Q: How does a nanobody grip a surface of strands where greasy side chains lie among charged ones, so that covering the first risks stripping water from the second? The target is a bacterial polymer-forming cytoskeletal protein.

Target: MSMSPEEKKPVTETSLTKALSRLGQNLIIDGTISGSDDLELAGNFSGKIDLPLHDLSIQKTARVKAEIKAKNVFIHGELDGKLQAERVVIGETGRFSGELIASKVSIQNGARFKGQIKISKDYQP

Starting nanobody: QVQLQESGGGLVQAGGSLRLSCTTSGFSYHIQVISWFRQAPGEEREFVGAINVKDGSTYYADSVKGRFTISRDNAKNTFYLQMNSLKTEDTAVYYCAAGFEITDLLDDESEYAYWGQGTQVTVSS

Folding the sequences together gives this model.
């Protein structure tokens, strides 16, 4: 007859996963971001962002020059580069320059866009 | 990502009432609209109603107008569908869905980026 040790409560953390990363407005980053969090980016970023199953919010203070693949992208700051997404929202304060490929694009009043938009229903994460 | 979870479904007699809940979690800051859809067996999913997350304005399909009410709690992470004067025709799986903007196409499923798994409502005579 074997005895089990007392089970830790595992609690296990809450089952509700809030997988959100935040990079603050005073950061300057050059590199590649990939992974499985949603991301709020408020600083300066240059490079690549590969979050194909997750959402990206480019905050009002951000200045981003990057190639980006993400599921839903919200642009409230400056983005220059190539963006591939399922859905893109360019908010009132957002400025985008470059190439944008998405299944749906919303350009809100006040947004600035320069470049090309291609609508494609074949978003491949 | 945004996660939506419906609850509150069940069996109710015709003429009765039931309140469904939709709890949002995850990267939900950008949600502008929460809607309810329903699907009866063998039928396509149909629009029930929607609420503008910012100003609380509500919209309803003609078949439920005056009987169903959409509201939200002050914590802003739970939305309700109050169903009164239920009819056997209201029997369906009810889904909540989230979108990123209010449009003239609130009844179009493609406007919504995230969907819950559904909760069954059965109205018996």
């Amino acid at each position: 007859m074997s005895m089990s040790p007392e089970e830790k409560k595992p609690v296990t953390e809450t089952s509700l996963t809030k997988a959100l990363s935040r990079l603050g407005q005073n950061l300057i980053i050059d590199g590649t971001i990939s992974g499985s969090d949603d991301l709020e980016l408020a600083g300066n970023f240059s490079g690549k962002i590969d979050l194909p199953l997750h959402d990206l919010s480019i905050q009002k203070t951000a200045r981003v020059k990057a190639e980006i693949k993400a599921k839903n992208v919200f642009i409230h700051g400056e983005l220059d580069g190539k963006l591939q997404a399922e859905r893109v929202v360019i908010g009132e304060t957002g400025r985008f320059s470059g190439e944008l490929i998405a299944s749906k694009v919303s350009i809100q009043n006040g947004a600035r866009f320069k470049g090309q938009i291609k609508i494609s229903k074949d978003y491949q994460p | 990502q945004v996660q939506l979870q419906e609850s509150g479904g069940g069996l109710v007699q015709a003429g009765g009432s039931l309140r469904l809940s939709c709890t949002t979690s995850g990267f939900s800051y950008h949600i502008q609209v929460i809607s309810w859809f329903r699907q009866a067996p063998g039928e396509e999913r149909e629009f029930v109603g929607a609420i503008n997350v910012k100003d609380g304005s509500t919209y309803y399909a003609d078949s439920v107008k005056g009987r169903f009410t959409i509201s939200r709690d002050n914590a802003k992470n739970t939305f309700y569908l109050q169903m009164n004067s239920l009819k056997t025709e209201d029997t369906a799986v009810y889904y909540c869905a989230a979108g990123f903007e209010i449009t003239d196409l609130l009844d179009d499923e493609s406007e919504y980026a995230y969907w819950g798994q559904g909760t069954q409502v059965t109205v018996s005579s």

A: It has to match both shape and charge. All structures and binding outcomes here are computed predictions, not measurements. Numbering runs sequentially along each chain, without an antibody scheme.

Initially, the binder's CDR1 loop sets F27 against target L20, D38, D55, S57 and F74, with H30 alongside. In CDR3, F100 lies against target N72, F74, R87 and V89, while more polar contacts follow further along the loop.

Q: The first trial makes S110T, E111K and A113K in CDR3. Is that an improvement or a regression?

A: A large predicted regression, with no reliable placement on the target. Originally, the binder's S110 makes a backbone hydrogen bond to target R87, A113 rests against that arginine, and E111 forms a salt bridge with target K104. Lysines facing these positive residues plausibly bring repulsion.

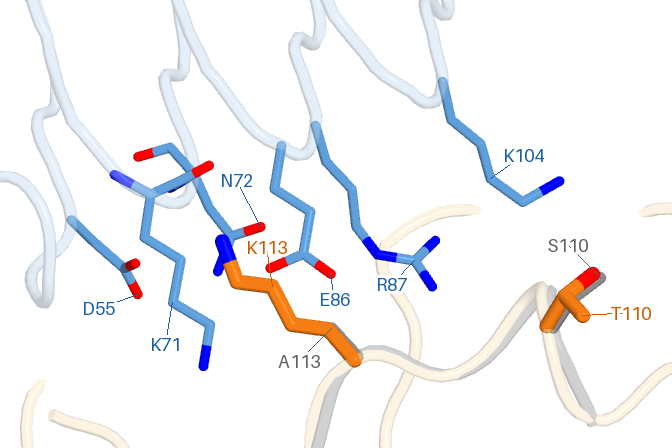
A113K and S110T are overlaid on the earlier pose, with old side chains gray, new ones orange, and target residues, including R87 and K104, blue. These views use one predicted model apiece and draw its polar contacts as dashes; a bond that most other predictions lack is treated as absent in the text.

Q: Would S110I, Y112L and Y114F in CDR3 compromise the hold or tighten it?

A: They are predicted to compromise it severely, leaving no dependable pose. Binder positions 110 and 112 start with backbone hydrogen bonds to target R87, and Y114 hydrogen-bonds to target D55 and N72. Phenylalanine lacks tyrosine's hydroxyl, a possible cause that this trial cannot isolate.

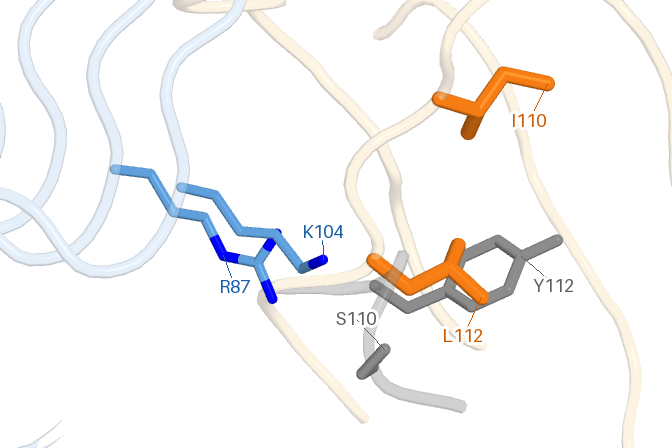
S110I and Y112L are overlaid on the earlier pose beside target R87 and K104.

Q: Do S110V, E111L and Y114G make a better or a worse binder?

A: A far worse one in the prediction, with no convincing docked arrangement. Leucine cannot keep the salt bridge to target K104, and glycine has no side chain to reach target D55 and N72, so CDR3 probably loses its polar anchors.

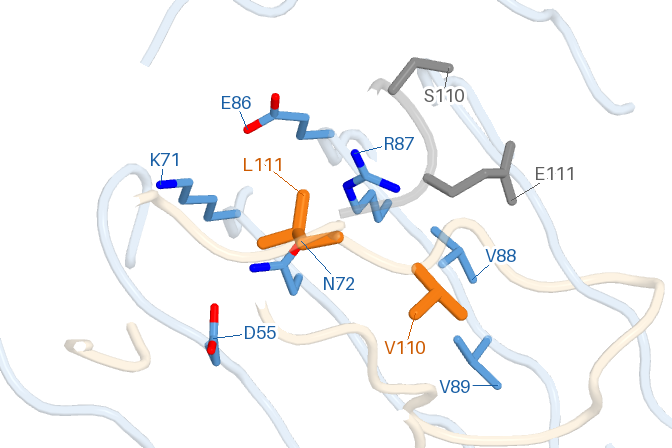
S110V and E111L appear on the earlier pose near target E86, R87 and V88.

Q: With E101I, T103S and S110D in CDR3, does the binder hold on more tightly?

A: Seemingly not; its predicted grip stays similar. I101 rests against target S106 where glutamate made a hydrogen bond, and binder position 103 still has no lasting contact. D110 keeps the backbone bond to target R87, an interaction that need not depend on serine. The start remains the running best.

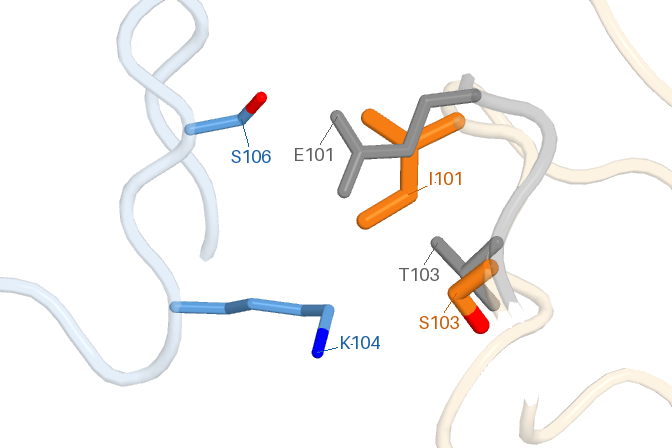
E101I and T103S are shown with target K104 and S106.

Q: Are F27Y and H30N in CDR1, with E111N, an improvement or a regression?

A: A predicted regression, in a shifted pose. Y27 keeps target L20 and S57 and gains E40, but leaves D38, D55 and F74. N30 stays against target F74 and hydrogen-bonds to H76 instead of S57. N111 reduces the salt bridge with target K104 to a hydrogen bond. Lost aromatic packing and charge pairing could both matter.

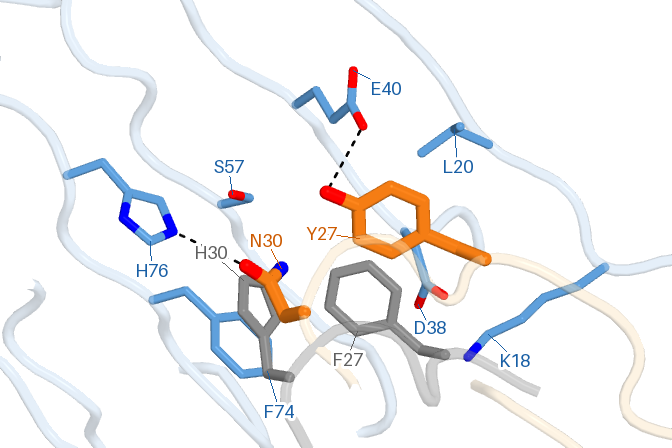
F27Y and H30N are shown with target L20, E40, S57, F74 and H76.

Q: Would F27N, H30V and F100W loosen or strengthen the hold?

A: They are expected to loosen it greatly, and no trustworthy pose emerges. The original rings all meet target F74. Shrinking those in CDR1 while enlarging the one in CDR3 may break up that aromatic cluster.

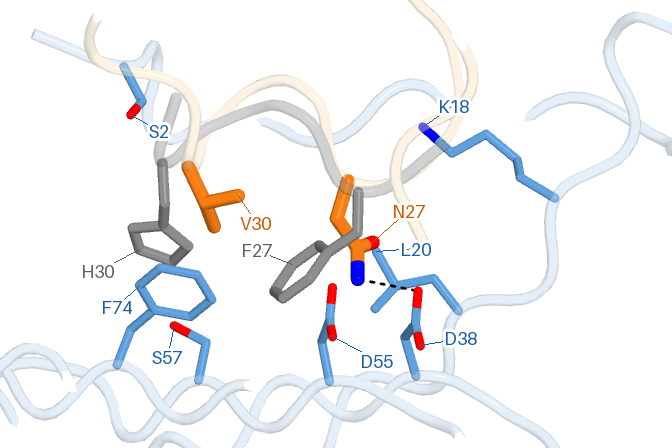
F27N and H30V are shown with target L20, D55, S57 and F74.

Q: Is the binder better or worse with H30I, S110D and Y114L?

A: Much worse, as modelled, and its placement is uncertain. The new hydrocarbon side chains cannot reproduce the hydrogen bonds from H30 to target S57 or from Y114 to target D55 and N72. Since S110D is tolerated in the fourth trial, they are the likelier causes.

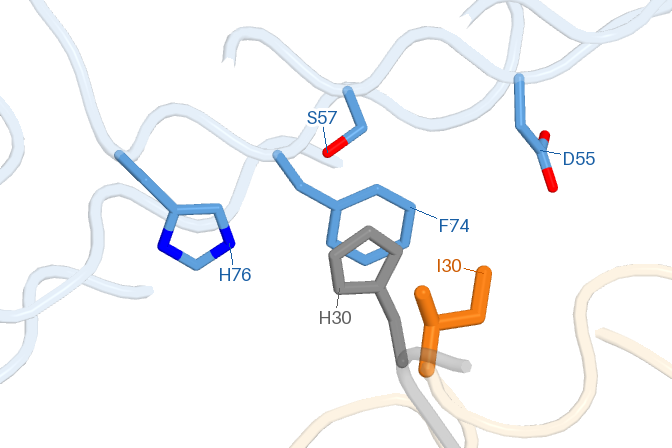
H30I is overlaid on the earlier pose beside target S57, F74 and H76.

Q: Does the S110D, Y112W and A113D variant grip more tightly?

A: Apparently not; the computed grip loosens. D113 turns packing against target R87 into a salt bridge, binder E101 also pairs with R87, and Y29 meets target E40. However, positions 110 and 112 lose their backbone bonds to that arginine: D110 only grazes target K104, and W112 has no stable partner. The added charge pairs seem not to repay those losses.

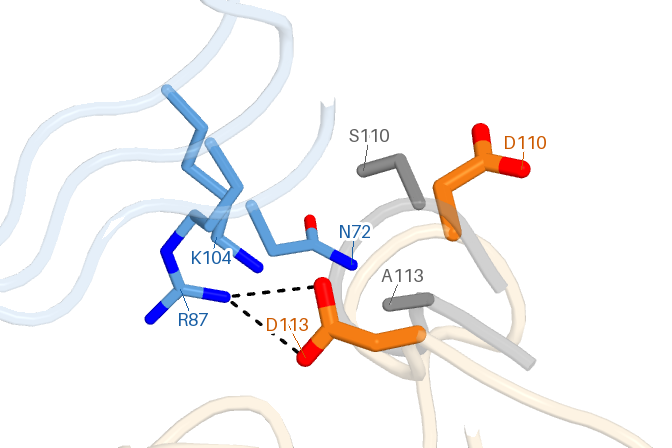
A113D and S110D are shown with target N72, R87 and K104.

Q: Do S110G, E111M and A113V improve on the running best or fall behind it?

A: They are predicted to fall behind. V113 still rests on target R87, but G110 loses the backbone bond there and M111 loses the bridge to target K104. Binder F100 also leaves target N72 and R87. Gains elsewhere, including a bridge from binder K54 to target E92, apparently do not compensate.

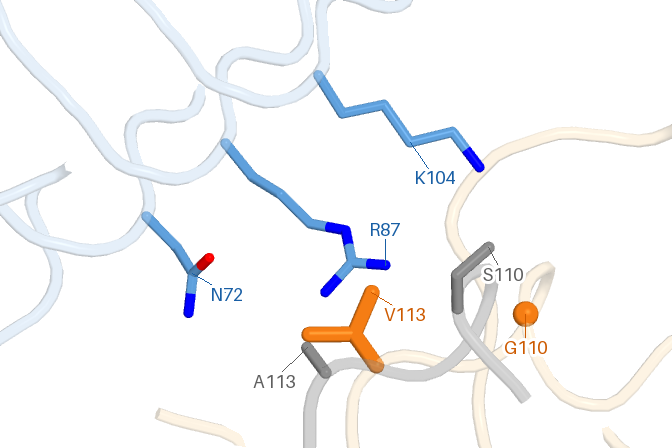
A113V and S110G are shown with target N72, R87 and K104.

Q: Would G26D and F27W in CDR1, with E101M in CDR3, compromise the hold or tighten it?

A: The predicted hold tightens, making this the running best. D26 forms a salt bridge with target K18 where glycine had no partner. M101 trades a hydrogen bond to target S106 for packing on S106 and Q108, which may suit its flexible, nonpolar chain. The pose shifts: Y29 reaches target E40, W27 has no lasting contact, and H30 leaves target S57 and H76. No single substitution can take the credit.

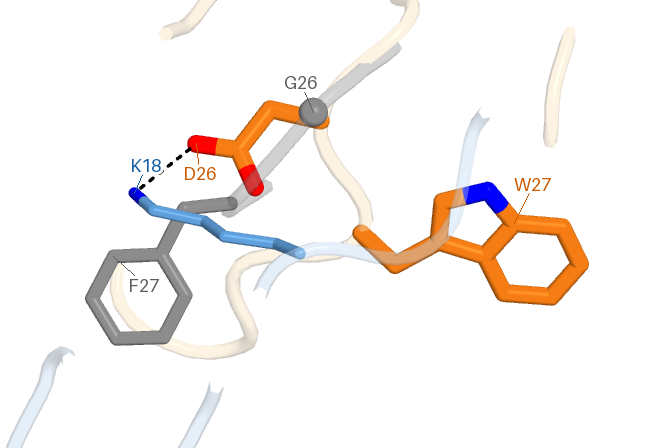
F27W and G26D appear near target K18, with the old binder overlaid on the new pose.

Q: On that new background, do D26I, Y29F and S110E give a better or a worse binder?

A: A worse one, by prediction. I26 exchanges the bridge to target K18 for packing on L16, and F29, lacking the hydroxyl, loses target E40. E110 keeps the backbone bond to target R87 and swaps a hydrogen bond with K104 for a bridge to K121. The polar losses in CDR1 may outweigh that gain.

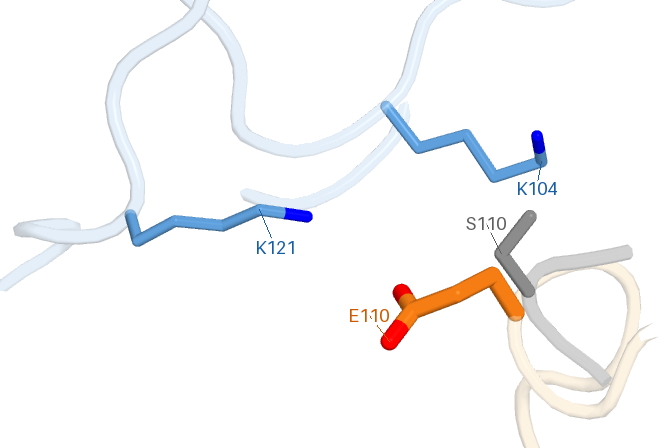
S110E is shown with target K104 and K121.

Q: Does the binder hold more tightly with W27F and Y29A in CDR1 and G99E in CDR3?

A: In the prediction, yes, and this becomes the running best. The pose shifts, and the restored F27 settles against target L20, E40, D55, S57 and F74, suggesting that the smaller ring fits better. A29 gives up target E40. E99 gains packing and a salt bridge with target R87, which glycine did not engage. Binder M101 moves from target Q108 toward R87, while F100 leaves target R87 and V89.

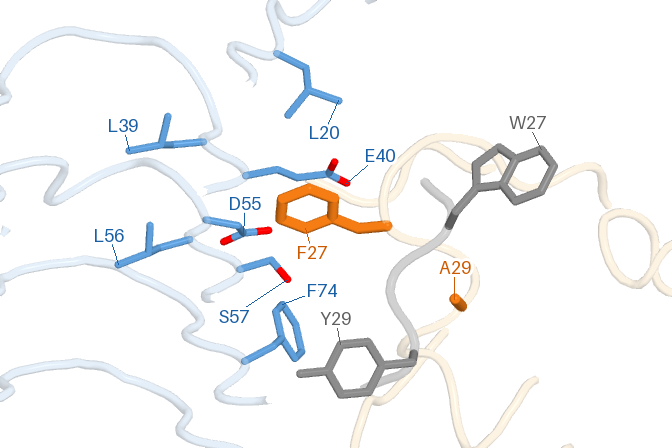
W27F and Y29A appear near target L20, E40 and F74, with the old binder overlaid on the new pose.

Q: Are I34M in CDR1, D55G in the binder's CDR2 and T103S in CDR3 an improvement or a regression?

A: A predicted regression. None of these positions steadily touches the target before or after, so the contacts do not explain it.

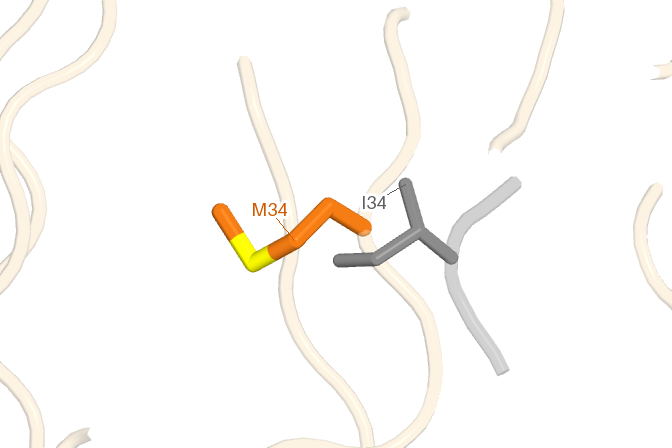
I34M is shown with no target residue close enough to draw.

Q: Would D26G and V33I in CDR1, with L105N in CDR3, loosen or strengthen the hold?

A: They are expected to strengthen it, and all are carried into the running best. By now D26 only brushes target K18 and L20, and none of the new residues makes a stable contact. Binder F27, however, adds target D38 and L56. Glycine might let CDR1 settle closer, but the substitutions are not tested separately.

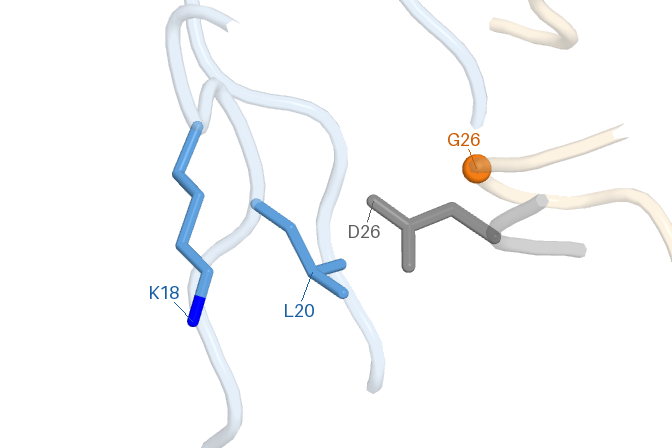
D26G is shown with target K18 and L20.

Q: Do F27R, F100L and M101N make the binder better or worse?

A: Far worse, as computed, in a shifted pose. R27 bridges to target E40 and hydrogen-bonds to S57 and Q59, but abandons L20, D38, D55 and L56. L100 keeps target F74 and exchanges N72 for R87. Where M101 spreads over target R87 to V89 and K104 to S106, N101 touches only K104. New polar bonds seem a poor trade for broad packing.

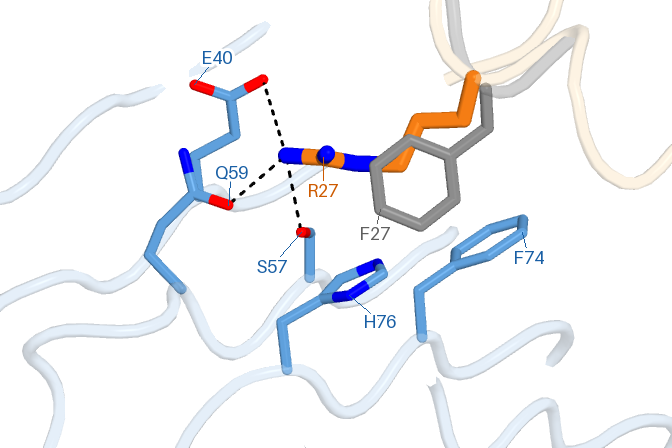
F27R appears near target E40, S57 and Q59, with the old binder overlaid on the new pose.

Q: Does the F27W, F100R and Y112F variant hold on more tightly?

A: Seemingly not; the modelled grip loosens sharply, with no reliable pose. Y112 only skims target R87, so the other changes look more consequential. Tryptophan, though present in an earlier improvement, did not take over F27's contacts there. R100 replaces a ring against target N72 and F74 with positive charge near R87.

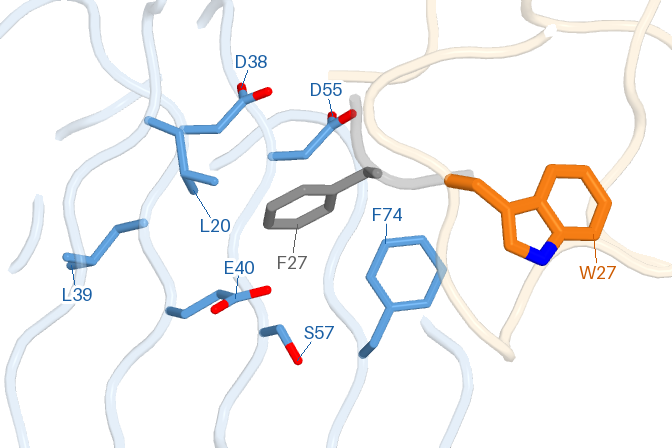
F27W is overlaid on the earlier pose among target L20, D38, E40 and F74.

Q: Do A29V, E99T and I102P amount to an improvement or a regression?

A: A large predicted regression, leaving the placement unresolved. Threonine cannot keep E99's salt bridge to target R87. Binder positions 29 and 102 have no steady contacts to lose, though proline could distort the backbone beside M101.

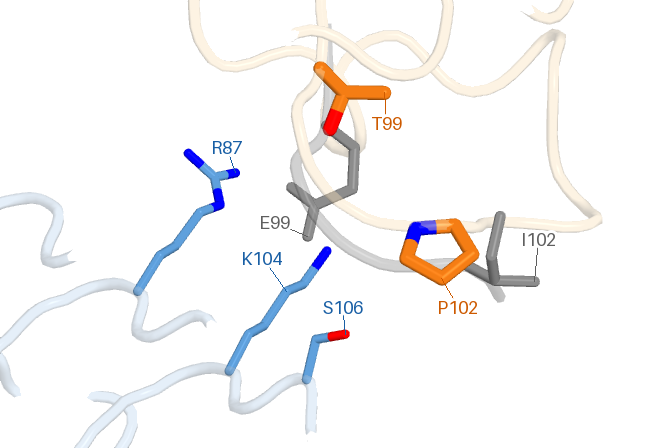
E99T and I102P are shown with target R87, K104 and S106.

Q: Would F27R, F100V and Y114P compromise the hold or tighten it?

A: They are predicted to compromise it badly, with no credible pose. Binder positions 27 and 100 lose their rings around target F74, and proline cannot supply Y114's hydrogen bonds to target D55 and N72. Packing and polar anchoring probably fail together.

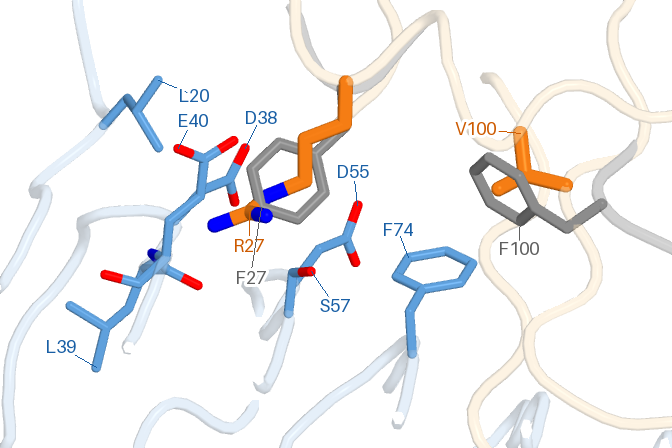
F27R and F100V appear on the earlier pose near target L20, D55 and F74.

Q: Which design is best overall?

A: The one from the fourteenth trial, predicted to bind far better than the start, with a confidently modelled interface. It carries Y29A, V33I, G99E, E101M and L105N, with G26 and F27 restored.

Final design: QVQLQESGGGLVQAGGSLRLSCTTSGFSAHIQIISWFRQAPGEEREFVGAINVKDGSTYYADSVKGRFTISRDNAKNTFYLQMNSLKTEDTAVYYCAAEFMITDNLDDESEYAYWGQGTQVTVSS

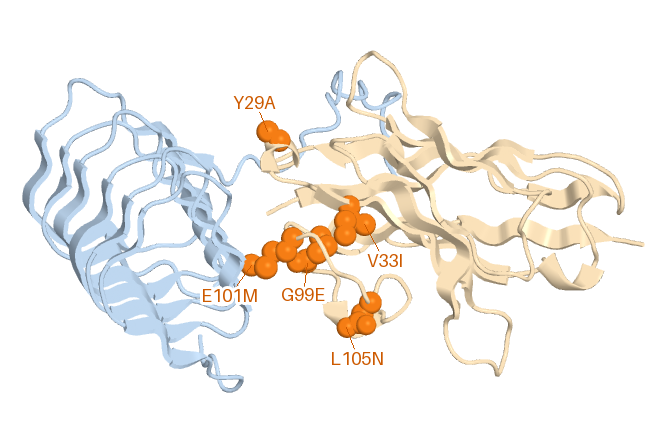
The final complex has the target in pale blue and the binder in pale orange, with side chains that differ from the start as orange spheres.

Q: What does this target want from a binder?

A: The predictions favor broad packing supported by matched polar groups. For packing, they favor phenylalanine at binder position 27 against the target patch around L20, L56 and F74, rings at binder positions 30 and 100 also meeting F74, and methionine at 101 across the target strands bearing V89 and V105. For polar anchors, they favor binder E99 and E111 opposite target R87 and K104, and Y114 bonding to target D55 and N72. The binder's small A113 rests on target R87, and its framework Q1 hydrogen-bonds to target D38, L53 and D55.

Because the substitutions come in groups, these preferences are inferences. The predictions disfavor positive charge facing target R87 and K104, removing the binder's E111 or Y114, and trading well-seated packing or backbone hydrogen bonds for extra salt bridges.